Minibinder design against a bacterial acyl carrier protein

The target is a bacterial acyl carrier protein, a small acidic protein of the family that ferries acyl chains between enzymes. The binding site is mostly helical and mixes exposed hydrophobic side chains with polar and acidic ones.

Target sequence: MADKLTRDTLKAHLFEVFQKHAQGKVTVTESSHITGDLGVDSLAVMEIVAELEDRYDMSFPDEELPKIRTVGDVIATLAKRLEADGRLA

Starting minibinder, 89 residues: QKFPYVDLEIVEEDGETYLHISFKPGLSEKEKKKAVATVINYLRKYHGSPISPKVERRIESILEANGFAENFEMNLKYFYFTPRPFYNQ

In silico complex, binder last:
Amino acid sequence: MADKLTRDTLKAHLFEVFQKHAQGKVTVTESSHITGDLGVDSLAVMEIVAELEDRYDMSFPDEELPKIRTVGDVIATLAKRLEADGRLA
Amino acid sequence: QKFPYVDLEIVEEDGETYLHISFKPGLSEKEKKKAVATVINYLRKYHGSPISPKVERRIESILEANGFAENFEMNLKYFYFTPRPFYNQ
Repeated sequence: MADKLTRDTLKAHLFEVFQKHAQGKVTVTESSHITGDLGVDSLAVMEIVAELEDRYDMSFPDEELPKIRTVGDVIATLAKRLEADGRLA
Repeated sequence: QKFPYVDLEIVEEDGETYLHISFKPGLSEKEKKKAVATVINYLRKYHGSPISPKVERRIESILEANGFAENFEMNLKYFYFTPRPFYNQ
């Protein structure tokens, strides 16, 4: 049975993605700073964004990318885009 | 550093690290592709990791949308791929 998309399912998935890319022994939270706390460089963030765009069949606007600082920022932006498309429960 | 179609320079300013990108004027479409490849190879070397084709296309799209500007910069510590004017002294 396919899972419906909710903010909680997005959060769980993004925690897994960022945990995979995090440097060192750090636990990912919504407040984690992607570069400062997780050690994920700017190019790796672009790769994560590309992965999310493919997975969720959506696009992050180029003007939104410089505003992303925390894992929670990515979740919120993704949720907003999916909600606008009627794809978020 | 000087390349056939673009000049690239790392600049440290106020605790930030920037890549200054200076495209030569009047590039043909073929030359623009080579200039983009130069920028991508430089970023790959700087970060030490591969860059996916989707991220390469996104970087090219950003450069094209800004007209292959003769002097713009990218912040290498943070997630900024937007052109900004810089002054040479």

All structures and binding effects described here are computed, and however reasonable they look, none has been measured.

Initially, the binder's first helix and the loop after it lie against target D41 and L43. Its second helix covers target M46 and forms salt bridges to target E53, D54 and D62, while a later loop brings binder F79, Y80 and F81 to the surface. Each design makes substitutions in the baseline, meaning the best binder so far, and is compared with it.

1. V55Q is a predicted loss. Binder V55, on the second helix, rests against target M46 and E47, whereas the glutamine variant cannot be placed reliably on the target. A longer, polar side chain probably suits this spot beside methionine less well than compact valine. The starting design remains the baseline.

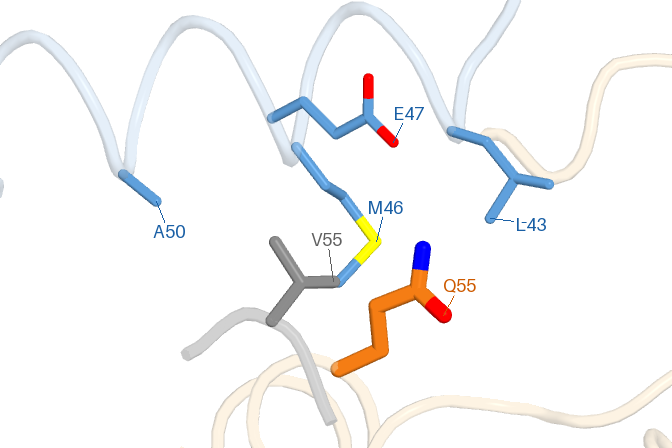
V55Q near target L43, M46, E47 and A50, with the old side chain in gray, the new one in orange and target residues in blue. Dashes in these pictures mark polar contacts in a single prediction; the text goes by what most predictions agree on, which may be fewer bonds.

2. With H47F, predicted affinity increases, and this becomes the baseline. The phenylalanine, on the first helix, lies against target D41 and L43 just as the histidine does, and its less polar ring may be a better partner for the leucine. Elsewhere, the backbone of binder L76 gains a hydrogen bond to target S42, while binder R58 loses contact with target L65.

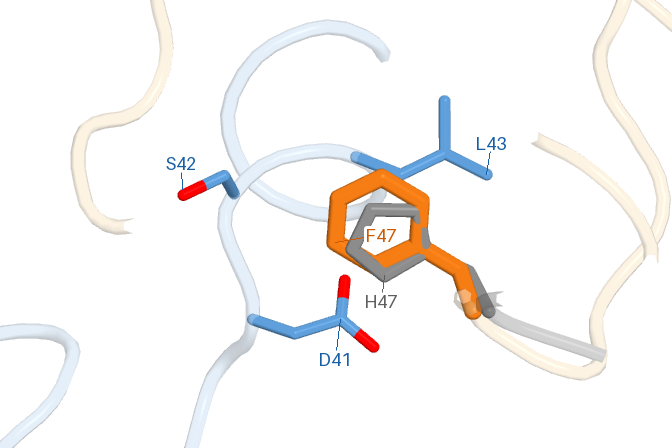
H47F beside target D41, S42 and L43.

3. E16N/F79G scores far below the baseline and is discarded. Binder E16 is a strand residue with no stable target contact, while F79 reaches from its loop to target S42 and M46. The variant has no dependable bound model. Removing the ring is a tempting explanation, but this pair alone cannot show which substitution is responsible.

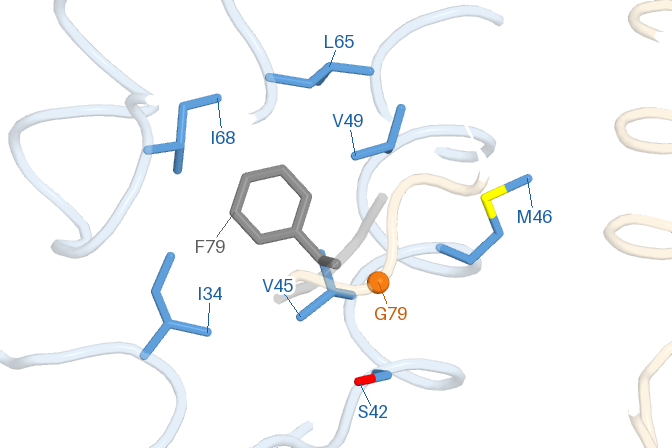
F79G with target S42, V45, M46, L65 and their neighbors.

4. S52E/Y80D is strongly disfavored by the calculation. In the baseline's loops, S52 hydrogen-bonds to target E47 and Y80 leans on target P66. The variant finds no convincing placement. Plausibly, glutamate is repelled by target E47, and aspartate replaces a useful ring with more negative charge near an acidic protein.

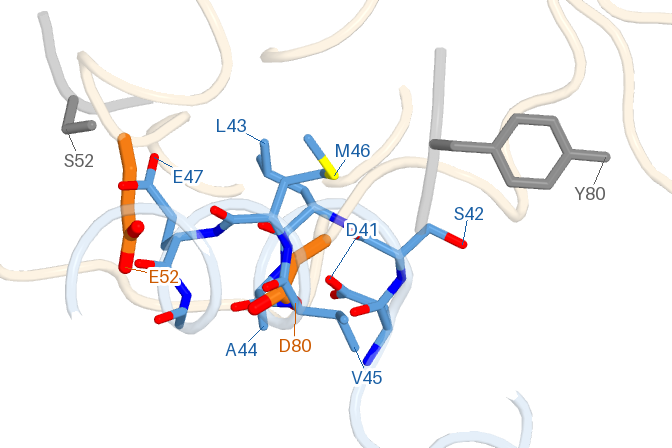
S52E/Y80D laid onto the earlier design's pose, with target residues D41 through I48.

5. I51F/Y80F is a much poorer predicted binder. Baseline loop residues I51 and Y80 touch target L43 and P66, respectively, and the variant's position on the target is uncertain. Extra bulk at binder position 51 or the missing hydroxyl at 80 could be responsible, but the contacts do not settle it.

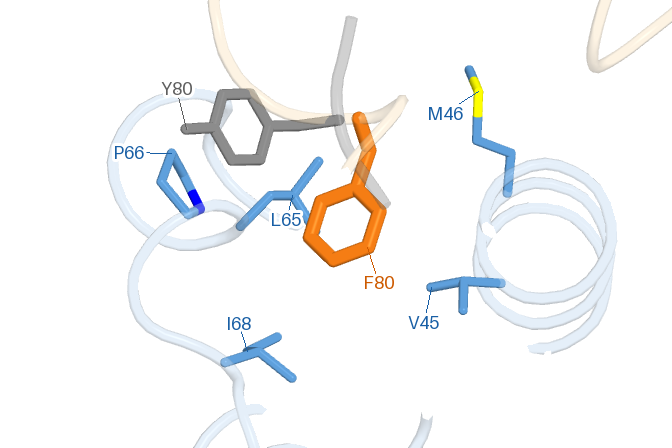
Y80F among target V45, M46, L65, P66 and I68.

6. K77N/F79G gives a predicted gain, and both substitutions are kept. Binder N77 grazes target T35 and S42, as the lysine does, and also V40 and D41. G79 gives up the ring's packing against target S42 and M46, while neighboring Y80 newly touches target V45 and hydrogen-bonds to the backbone of target I68. Glycine may let the loop seat that tyrosine better. Since F79G also appears in design 3, on the same baseline, losing the ring cannot by itself explain that result.

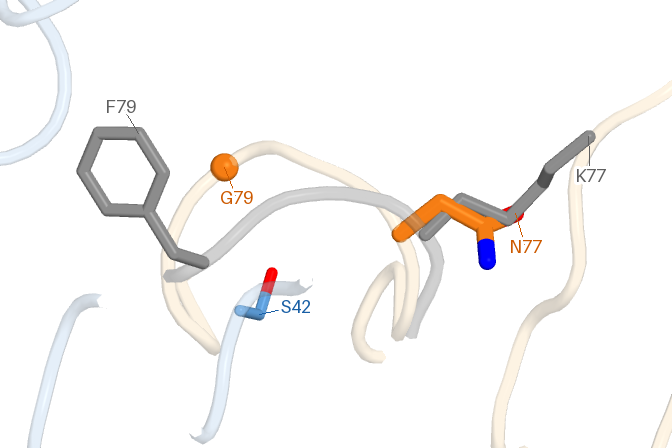
K77N/F79G near target S42, with the old binder laid onto the new pose.

7. I62L/N77K scores below the baseline, so neither is retained. On the second helix, binder position 62 trades a glancing contact with target M46 for packing against target D62. With lysine back in the loop, binder L76 regains a hydrogen bond to target S42, but Y80 loses its hold on target V45 and I68. This suggests that asparagine helps position the loop, although its effect is not isolated.

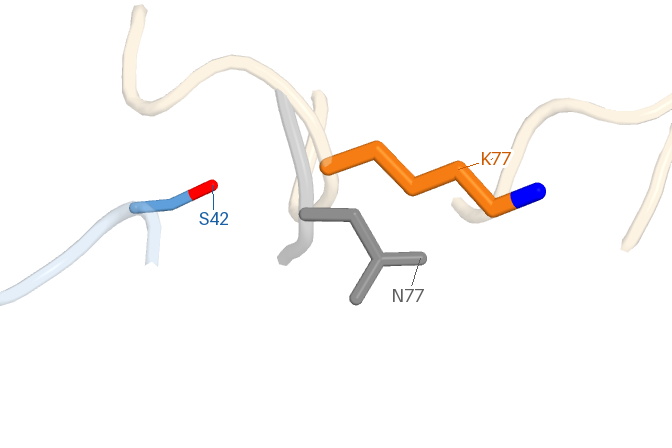
N77K next to target S42.

8. P50S/Y78N is favored by the calculation and becomes the baseline. Binder loop position 50 only brushes target L43 and E47 with either residue. N78 preserves the tyrosine's contact with target T35 and its backbone hydrogen bond to target S42, and adds a hydrogen bond to T35. The backbones of binder L76 and G79 also gain bonds to target S42, so a small polar residue may help the loop wrap around that serine.

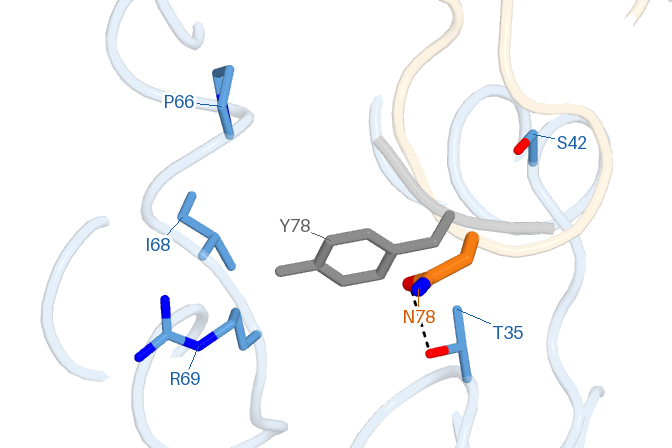
Y78N with target T35, S42, P66, I68 and R69.

9. With S49T/N75D, predicted affinity decreases. Binder loop position 49 still skims target L43, and strand position 75 keeps its backbone hydrogen bond to target S42. The unchanged contacts offer no explanation, though added negative charge may be unwelcome near this acidic target.

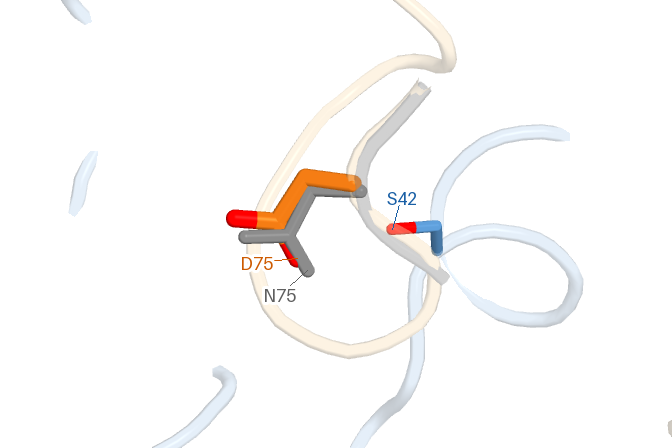
N75D beside target S42.

10. K34E is a poorer predicted binder than the baseline. This position on the binder's first helix makes no lasting target contact as lysine or glutamate. The charge reversal might act through long-range repulsion or through the binder's own fold.

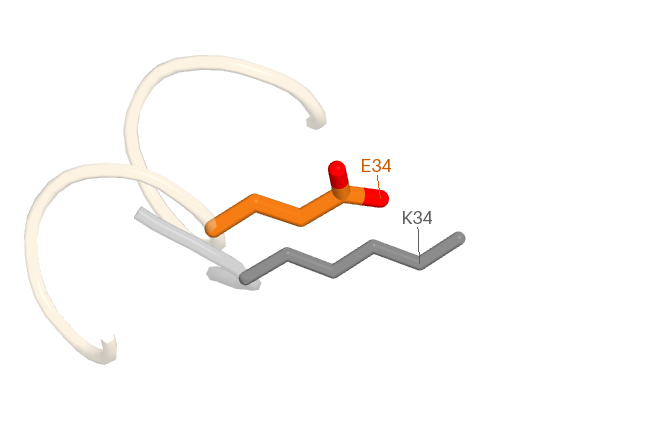
K34E, with no target residue close enough to be drawn.

11. L76S/Y80W brings a large predicted loss. Binder S76 still bonds to target S42, but lacks the leucine's backbone-to-backbone hydrogen bond there. W80 retains the tyrosine's hydrophobic contacts and reaches target V49, while its hydrogen bond moves from the backbone of target I68 to that of L65. Binder N78 also lets go of target T35, and R58 of the target F60 backbone. The added packing apparently fails to offset the disturbed polar contacts.

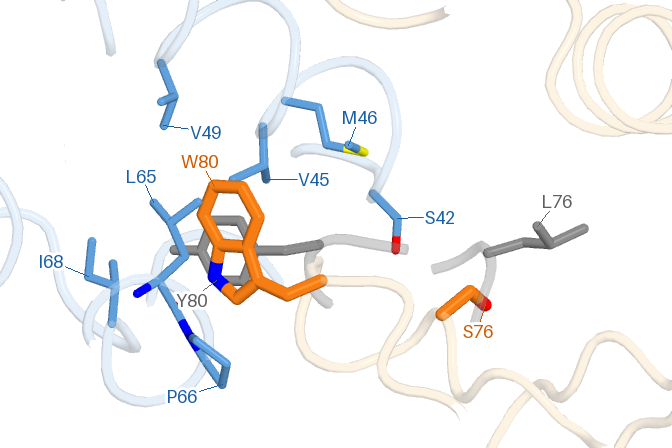
L76S/Y80W with target S42, V45, M46, V49, L65, P66 and I68.

12. F47Y/I62L scores above the baseline and replaces it. Binder Y47 keeps a ring against target D41 and L43, and L62 firms up the isoleucine's marginal contact with target D62. In the binder's loop, N77 gains a backbone hydrogen bond to target S42, Y80 packs against target I68, and T82 meets target P66. I62L also occurs in the disfavored design 7, so its value may depend on context, or the gain may come from the tyrosine.

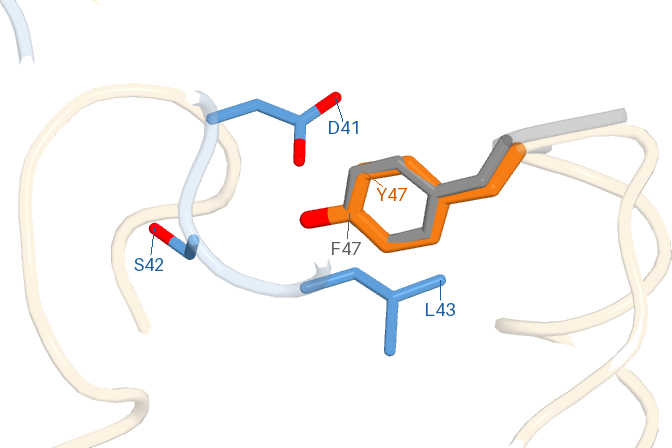
F47Y beside target D41, S42 and L43.

13. For I51A/Y80W, predicted affinity decreases sharply. Binder A51 still touches target L43, though with a smaller side chain. W80 gains target V49 and a hydrogen bond to the target L65 backbone, but leaves target M46 and P66. Binder N75 and L76 lose backbone bonds to target S42. As in design 11, the larger ring may distort the loop, although neither design tests it alone.

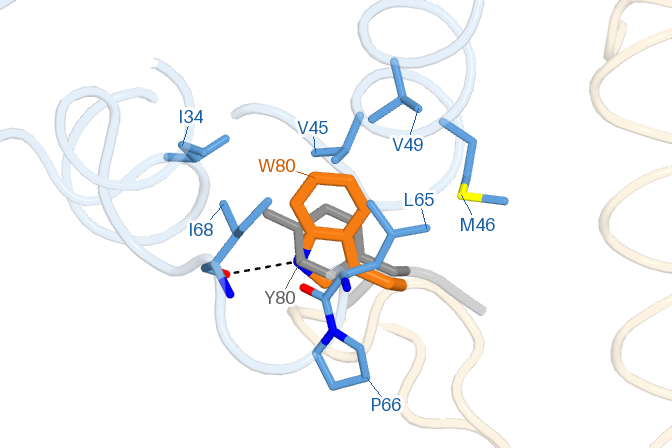
Y80W among target V45, M46, V49, L65, P66 and I68.

14. G79P scores far below the baseline. The glycine's backbone hydrogen bond to target S42 gives way to proline packing against target V45. Binder N75, R58 and L62 also lose contacts, with target S42, F60 and D62 respectively. Proline has no amide hydrogen and restricts backbone geometry, both likely liabilities in this loop.

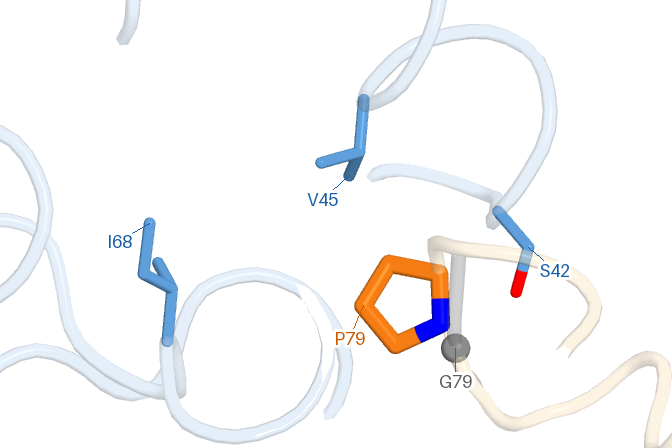
G79P near target S42, V45 and I68.

15. Y47K/S49Y is heavily disfavored by the calculation. In the baseline, Y47 covers target D41 and L43 while S49 lightly touches that leucine. No reliable complex emerges for the variant. Lysine may be a poor replacement for the ring, or tyrosine may crowd the adjoining loop.

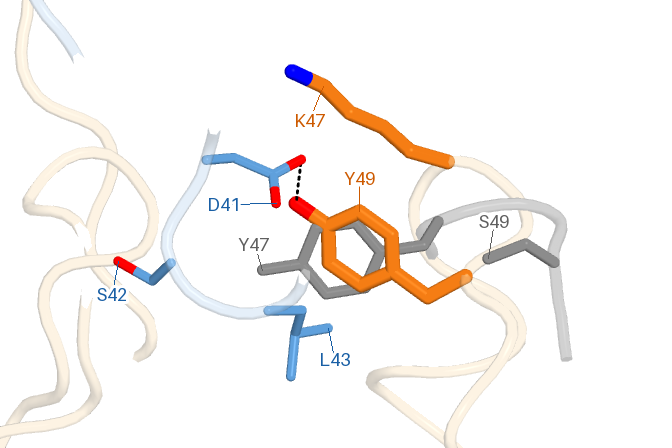
Y47K/S49Y with target D41, S42 and L43.

16. N78E makes a much poorer predicted binder. Glutamate keeps the packing against target T35 and the backbone bond to target S42, but not the asparagine's hydrogen bond to T35. Farther away, binder K54 loses its salt bridge to target E53, and R58 its bond to the target F60 backbone. The longer, negatively charged side chain may shift the whole binder.

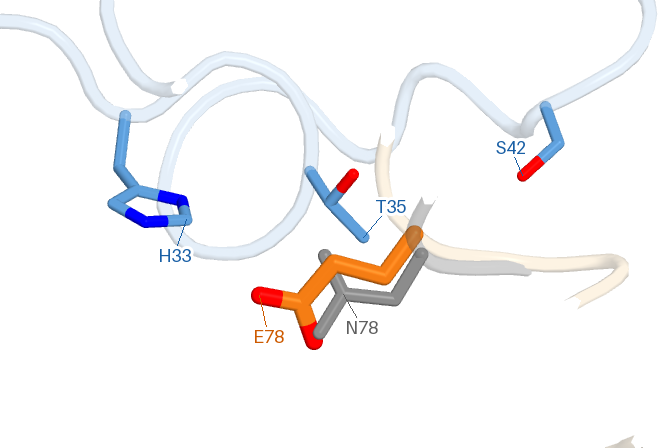
N78E near target H33, T35 and S42.

17. L62P/F81M is a large predicted loss, and the baseline stands. Binder L62 contacts target D62, and loop residue F81 lies over target S42, L43 and M46. The variant has no well-defined binding position. Proline probably disrupts the second helix, and methionine lacks the ring's broad face, but their effects cannot be separated.

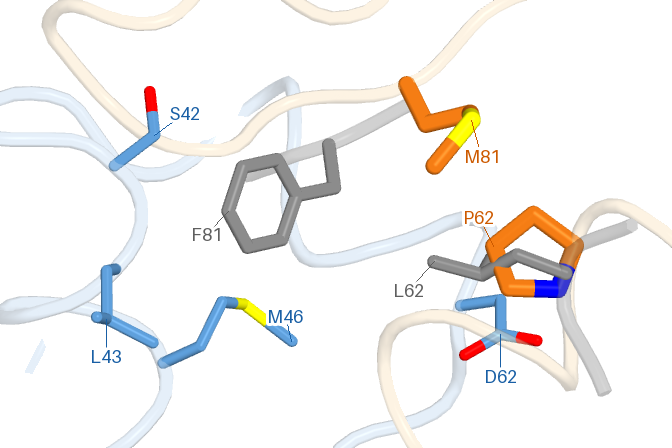
L62P/F81M laid onto the earlier design's pose, with target S42, L43, M46 and D62.

The best predicted binder overall is design 12, which scores far above the start and has a confidently modelled interface. Relative to the starting sequence it carries H47Y/P50S/I62L/K77N/Y78N/F79G.

Final sequence: QKFPYVDLEIVEEDGETYLHISFKPGLSEKEKKKAVATVINYLRKYYGSSISPKVERRIESLLEANGFAENFEMNLNNGYFTPRPFYNQ

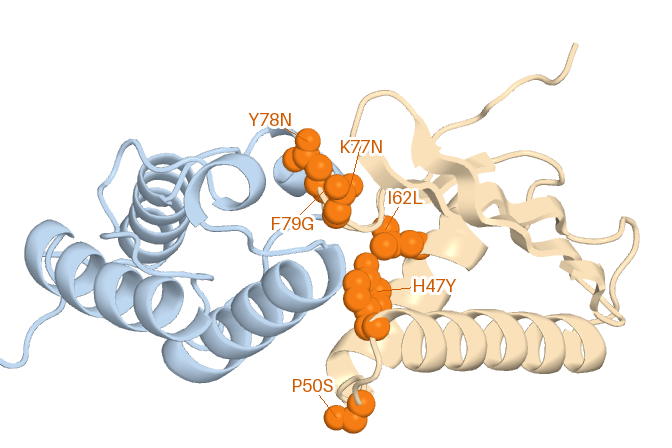
The whole final complex, with the target in pale blue, the binder in pale orange and side chains that differ from the start as orange spheres.

The predictions favor a binder that covers target L43 and M46 with hydrophobic side chains: phenylalanine or tyrosine at binder position 47, aliphatic residues at 51 and 55, and a ring at 81. Beside this patch, binder S52 hydrogen-bonds to target E47, positively charged K54 and R58 pair with target E53, D54 and D62, and binder L62 adds packing. Of these positions, only 47 and 55 are tested by single substitutions.

Around target S42, the favored binder forms backbone hydrogen bonds from residues 75 to 79. This arrangement goes with asparagine at 77 and 78, the latter bonding to target T35, and glycine at 79. Binder Y80 then lies among target V45, M46, L65, P66 and I68 and bonds to the I68 backbone.

The calculation disfavors glutamine at binder position 55 and proline at 79, as well as the pairs that put proline at 62 or replace Y80. Every design that adds an acidic residue is a predicted loss, even when that residue sits away from the interface.